User: How does a small helical binder grip a surface where greasy side chains and exposed backbone lie among acidic residues? The target is chorismate pyruvate-lyase from Pseudomonadota, and the binder has 66 residues.

Target sequence: MSHPALTQLRALRYLDAIPALEPQLLEWLLLEDSMTKRFEQQGKKVTVTLIREGFVTPDEIAEERDHLPDEARYWLREILLCADGEPWLAGRTVVPESTLSGPELALQKLGSTPLGRYLFTSSTLTRDFIDIGRHEQLWGRRSRLRLGGKPLMLTELFLPASPLY

Starting binder: DEEEEEEEEEELFEQLRRAYPGDPRMRAILRYLERMARRNAGNPEDRRNLRRLLRSLLRRYRRRHQ

Predicted starting complex, target first:
């Protein structure tokens, strides 16, 4: 089942050049700590709407595939992050099956817990890169993150009601 | 002049690193901008955008410390 925001997220085109952006926008797009916390700092109650999650095959993760090990299965999680019930961000997480080991098995059981709250309780978190992307008037980003050296991809689309606009 | 522009860019990066030592947000921005600058070294519009942005970031620091 496809949600329109996730269709737009997957249509993001990532920038090859320095965009003409104000510093305030860059600070939002390149935030390396919790986006959930940043939205809460706007005085909002932040919640997760789960769109779908489950194992998928490589043909369902074409956008992320070049950034991850080649494997038979990946855990896919797609959500909306809502501020006082209004969707501010669409999120898509792709986790190779080999990453789901040891403590990272918990990634399959997040439910309505924002991914960021899990990530920022881990002292092993690193980020390989952030790419900034755009789809029409919307901004997004993607990162390869590592937990204990094991990779995953996180893609985020900032929706029109969010503070970036 | 391309060589003068590169020298200014390097100076601006260095000034920002000295102004914000250990600030994780600034570190993330500079890492991103350095990566993009290397990727597109010959693009004049990209270099103008880079310099404009670096100077804007320095102005924000100086306002905070006046």
């Amino acid at each position: 089942m496809s949600h329109p925001a996730l269709t737009q997220l997957r249509a993001l085109r990532y920038l090859d050049a320095i965009p003409a952006l104000e510093p305030q926008l860059l600070e939002w797009l390149l935030l390396e700590d919790s986006m959930t916390k940043r939205f809460e700092q706007q005085g909002k109650k932040v919640t997760v709407t789960l769109i779908r999650e489950g194992f998928v095959t490589p043909d369902e993760i074409a956008e992320e595939r070049d950034h991850l090990p080649d494997e038979a299965r990946y855990w896919l999680r797609e959500i909306l992050l809502c501020a006082d019930g209004e969707p501010w961000l669409a999120g898509r997480t792709v986790v190779p099956e080999s990453t789901l080991s040891g403590p990272e098995l918990a990634l399959q059981k997040l439910g309505s817990t924002p991914l960021g709250r899990y990530l920022f309780t881990s002292s092993t978190l690193t980020r390989d890169f952030i790419d900034i992307g755009r789809h029409e008037q919307l901004w997004g980003r993607r990162s390869r993150l590592r937990l204990g050296g094991k990779p995953l991809m996180l893609t985020e689309l900032f929706l029109p009601a969010s503070p970036l606009y | 002049d391309e060589e003068e522009e590169e020298e200014e860019e390097e100076e601006l990066f260095e000034q920002l690193r000295r102004a914000y030592p250990g600030d994780p947000r600034m570190r993330a921005i500079l890492r991103y901008l350095e990566r993009m600058a290397r990727r597109n070294a010959g693009n004049p519009e990209d270099r103008r955008n880079l310099r404009r942005l670096l100077r804007s970031l320095l102005r924000r620091y100086r306002r905070r410390h006046q």

Model: It has to cover the nonpolar patches while giving polar groups partners in place of water. All structures and outcomes here are computed, not measured.

User: The first candidate makes binder substitutions R35K and N49W. R35, on helix 2, hydrogen-bonds to the target's I130 backbone and pairs with D131. N49, on helix 3, hydrogen-bonds to the target's I18 backbone and touches P19 and A20.

Model: Predicted binding is much weaker, with no reliable placement of the binder. Either substitution could disrupt a backbone hydrogen bond.

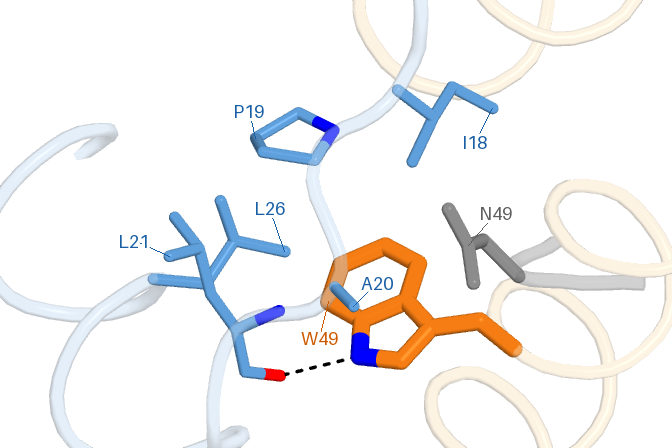
N49W near target I18, P19 and A20, with the old side chain gray, the new one orange and target residues blue. Throughout, dashed lines are the polar contacts of just the one model drawn; the discussion ignores those that don't recur across predictions.

User: What about A37L with L57F? A37 grazes target I18, while L57, on helix 3, rests on P23.

Model: Predicted affinity is higher, making this the current lead. L37 still only grazes I18, but F57 spreads across target P23, L26 and E27. The ring's broader coverage may explain the gain, though both changed together.

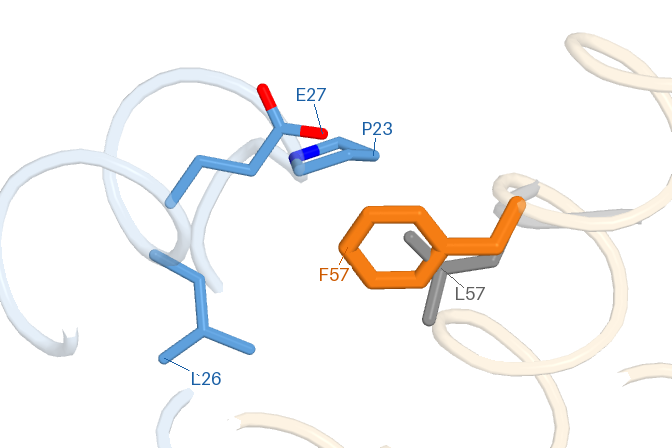
L57F beside target P23, L26 and E27.

User: And L53F? This helix 3 leucine sits against target L21 and L26.

Model: Predicted binding weakens. The phenylalanine also reaches target I18, P19 and P23, but binder R60 loses P23. The ring may crowd a space that leucine already fills.

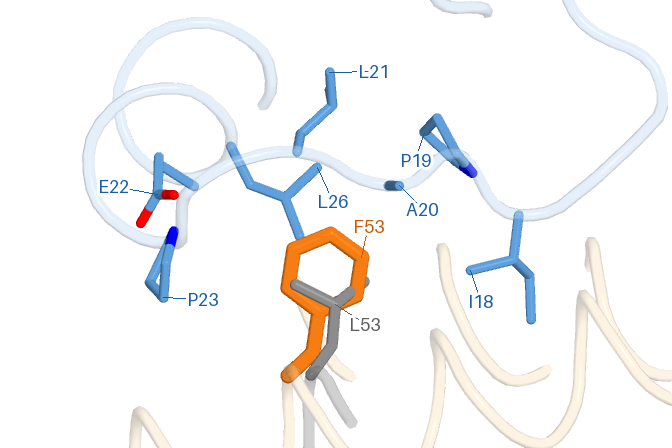
L53F among target I18, P19, L21, P23 and L26.

User: E10R reverses a charge on helix 1, with no lasting target contact.

Model: Predicted affinity is essentially unchanged. Arginine finds no partner either, presumably being too far away.

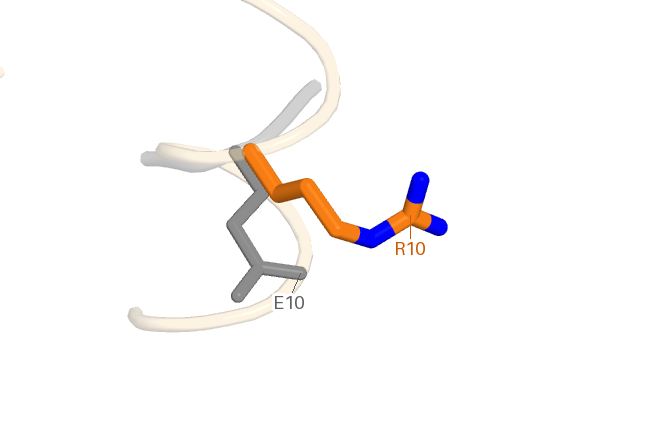
E10R, with no target residue near enough to show.

User: Next come M36F and N49V. M36, on helix 2, lies along target D16, A17 and I18; N49 bonds to I18's backbone.

Model: The pair gives much lower predicted affinity. F36 loses D16, and V49 only packs against I18. Valine's side chain cannot hydrogen-bond, and a rigid ring may follow this loop less well than methionine.

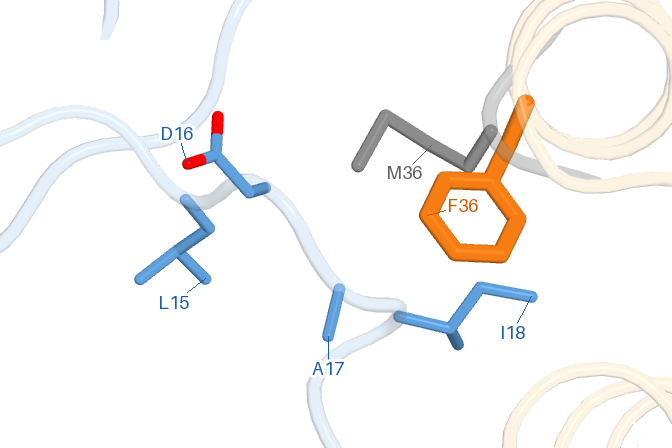
M36F beside target D16, A17 and I18.

User: Y32F with L53E? Y32, on helix 2, meets target L30 and I132; L53 meets L21 and L26.

Model: Predicted binding is far weaker. The binder shifts, F32 adds target P19, and E53 trades its leucine partners for I18, while binder R35 and N49 lose their backbone bonds. Putting charge into a greasy patch is a plausible cause.

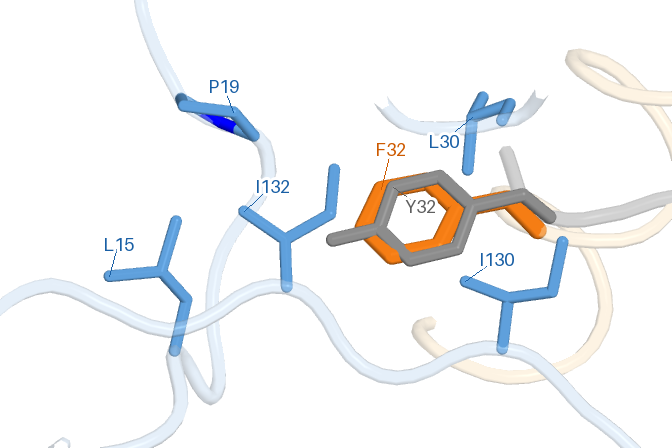
Y32F near target P19, L30 and I132.

User: Consider M36L and D46V. M36 covers target D16 through I18; D46, on helix 3, touches A17 and I18, bonding to the latter's backbone.

Model: Predicted affinity is much lower. In a shifted pose, L36 keeps only I18 and V46 moves to P19. Shorter reach and a lost hydrogen bond may together loosen the hold on this loop.

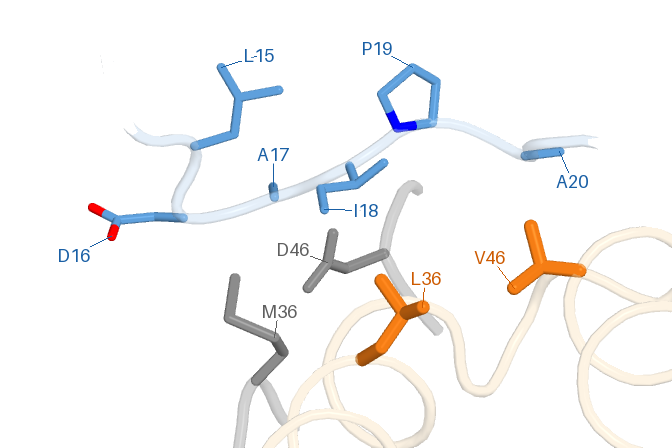
M36L and D46V along target D16, A17, I18 and P19.

User: What of R31Y with F57L? R31 forms a salt bridge with target E32, and F57 covers P23, L26 and E27.

Model: Far weaker binding is predicted, and the pose is uncertain. Losing the ring probably costs packing, but the starting design docks with leucine there, so tyrosine may contribute too.

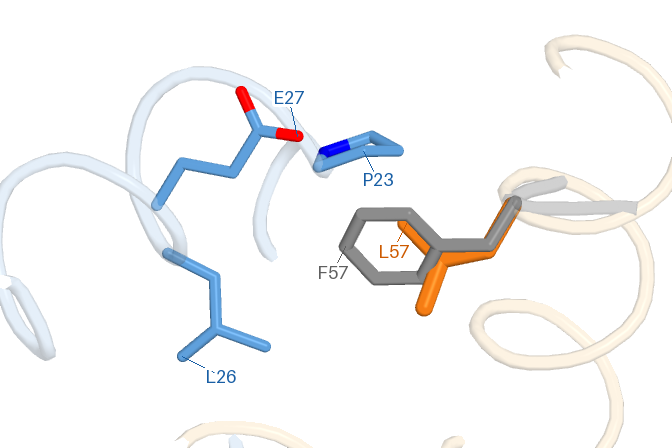
F57L near target P23, L26 and E27, overlaid on the earlier design's pose.

User: R39I and L50F? R39 pairs with target D131, and L50 touches I18.

Model: Predicted affinity comes out much lower, without a trustworthy pose. Isoleucine cannot form a salt bridge and phenylalanine may crowd I18, but their effects cannot be separated.

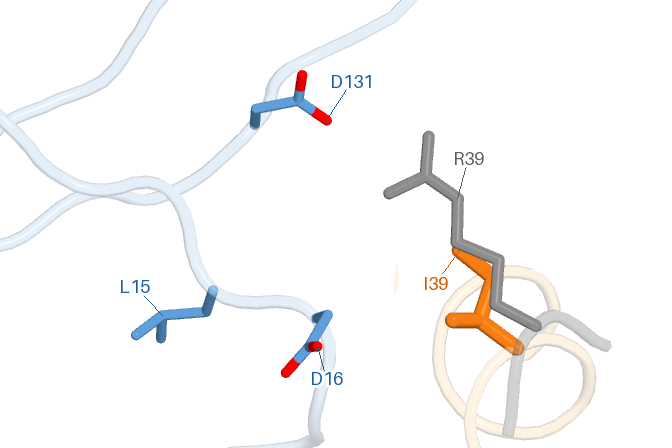
R39I near target L15, D16 and D131, overlaid on the earlier design's pose.

User: Now Y32W, replacing the tyrosine against target L30 and I132.

Model: Predicted binding is stronger, and this becomes the current lead. Tryptophan keeps those partners, adds target L26 and hydrogen-bonds to I130's backbone. Its larger ring seems to fill the hydrophobic patch while supplying an NH donor.

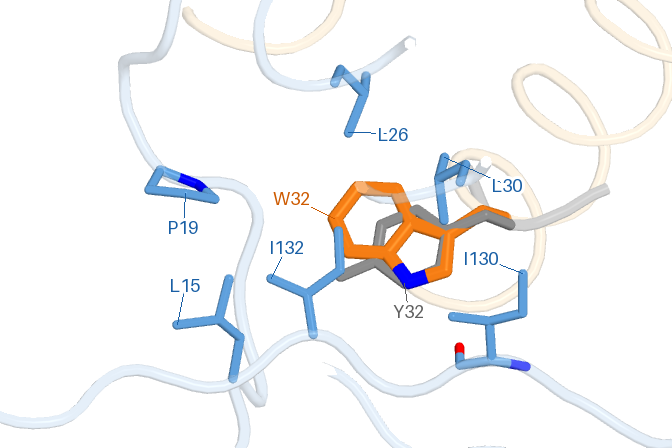
Y32W among target L26, L30, I130 and I132.

User: How about N49M with R60E? N49 bonds to target I18's backbone, and R60 pairs with E27.

Model: Here predicted affinity is lower. M49 still touches target I18, P19 and A20 but lacks the hydrogen bond, and E60 merely brushes P23. The missing bond or repulsion from E27 could be responsible.

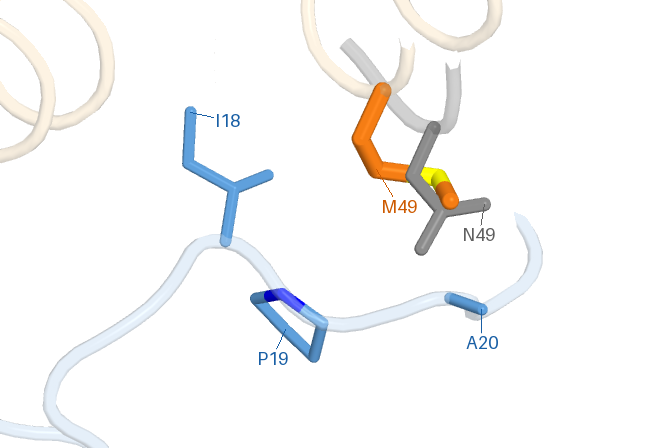
N49M beside target I18, P19 and A20.

User: R31K and L37A? R31 pairs with target E32; L37 skims I18.

Model: Predicted binding holds about level. K31 has no lasting contact, A37 still skims I18, and binder R39 loses target D131. Those salt bridges look dispensable, and F57 looks likelier than L37 to explain the earlier gain.

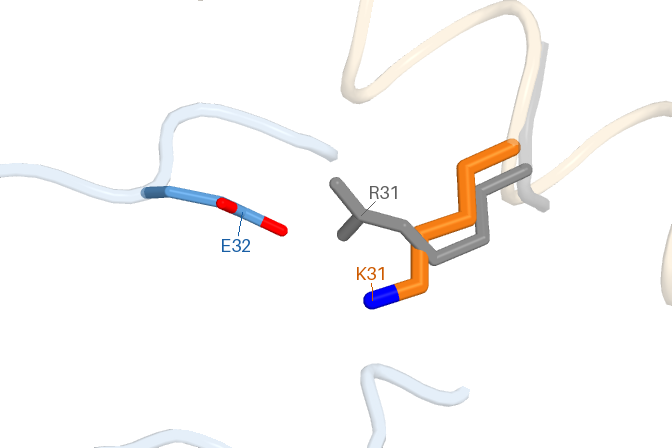
R31K near target E32.

User: N49D alone swaps amide for carboxylate where the binder meets target I18, P19 and A20.

Model: Predicted affinity is far lower. D49 hardly reaches I18, and binder D46 also loses its bond there. Aspartate has asparagine's shape but no side-chain donor, which suggests the amide matters, consistent with the other substitutions here.

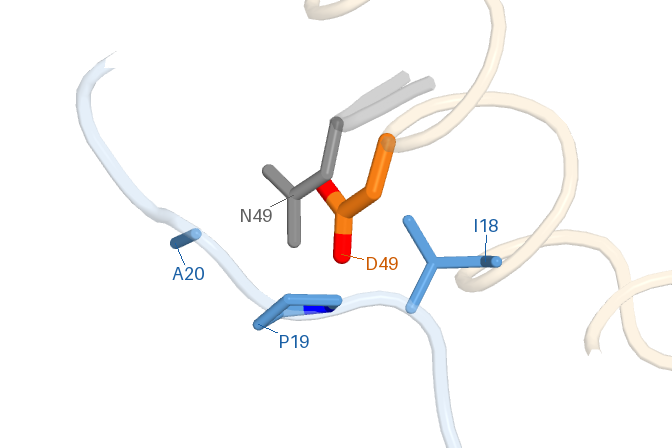
N49D beside target I18, P19 and A20.

User: And R52S? This helix 3 arginine hydrogen-bonds to target L21's backbone.

Model: There is little change in predicted binding. Serine makes no lasting contact, so the arginine's bond probably offers little over water.

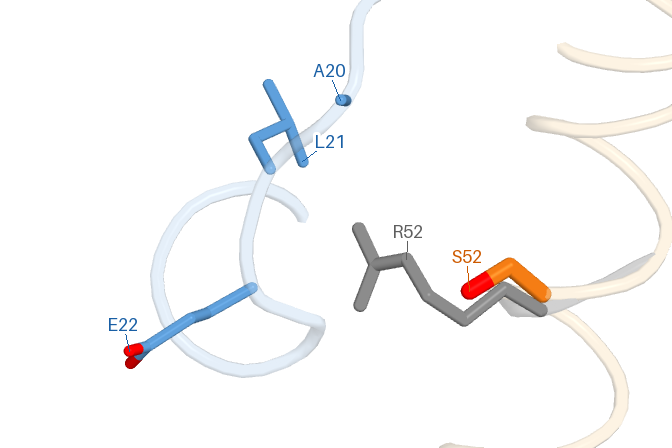
R52S near target A20, L21 and E22.

User: R60A replaces the arginine paired with target E27.

Model: Predicted affinity stays about the same, although alanine leaves the target untouched. This salt bridge seems optional, so its loss alone is unlikely to explain the result for N49M with R60E.

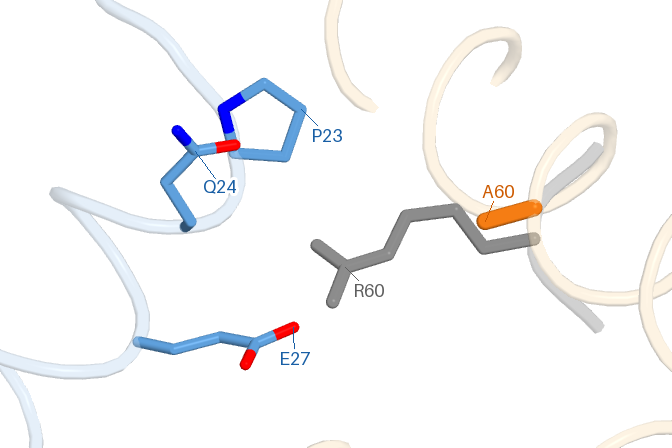
R60A near target P23, Q24 and E27.

User: D46R with L50I? Both old residues touch target I18, and D46 also bonds to its backbone and meets A17.

Model: Predicted binding becomes much weaker. R46 keeps only A17, I50 stays on I18, and binder N49 loses P19 and A20. A long arginine or a branched isoleucine may unsettle the fit around the loop.

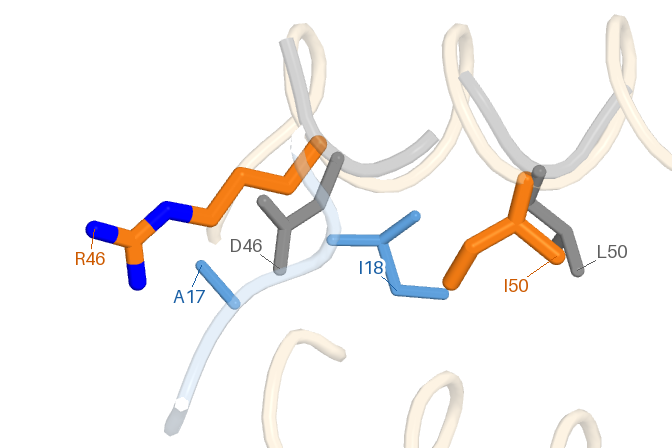
D46R and L50I beside target A17 and I18.

User: And D46T with S56A? D46 contacts target A17 and I18, including the backbone bond; S56 rests on P23.

Model: Higher predicted affinity makes this the current lead. T46 keeps the I18 bond and packing, A56 stays on P23, and binder W32 gains target L21. Threonine bonds without a charge, and alanine suits both a helix and a nonpolar neighbor; either could help.

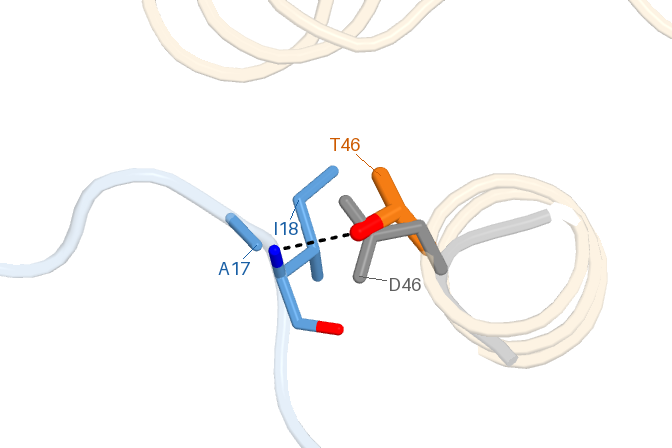
D46T beside target A17 and I18.

User: Which design is best overall?

Model: That one, carrying A37L, L57F, Y32W, D46T and S56A. Its predicted binding is far stronger than the starting design's, with a confidently modelled interface.

Final binder: DEEEEEEEEEELFEQLRRAYPGDPRMRAILRWLERMLRRNAGNPETRRNLRRLLRAFLRRYRRRHQ

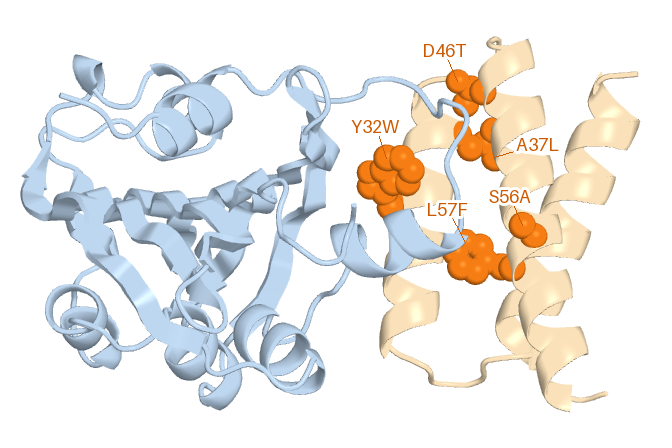
The final complex, target pale blue and binder pale orange, with side chains changed from the start as orange spheres.

User: What does this target want from a binder?

Model: The predictions favor fitted nonpolar packing alongside hydrogen bonds to the target's backbone. On the binder, that means tryptophan at 32 against target L26, L30 and I132, phenylalanine at 57 over P23, L26 and E27, and leucine at 53. Target I18 is best served by asparagine at 49 and a short hydrogen-bonding residue such as threonine at 46.

Binder M36, R35 and L50 are worth keeping, and A56 fits against target P23, though these positions change only in pairs. The polar contacts of binder R31, R52 and R60 seem to matter less. The predictions argue against replacing the amide at 49, adding bulk at 53 and, more tentatively, putting charge there or giving up the backbone bond at 46.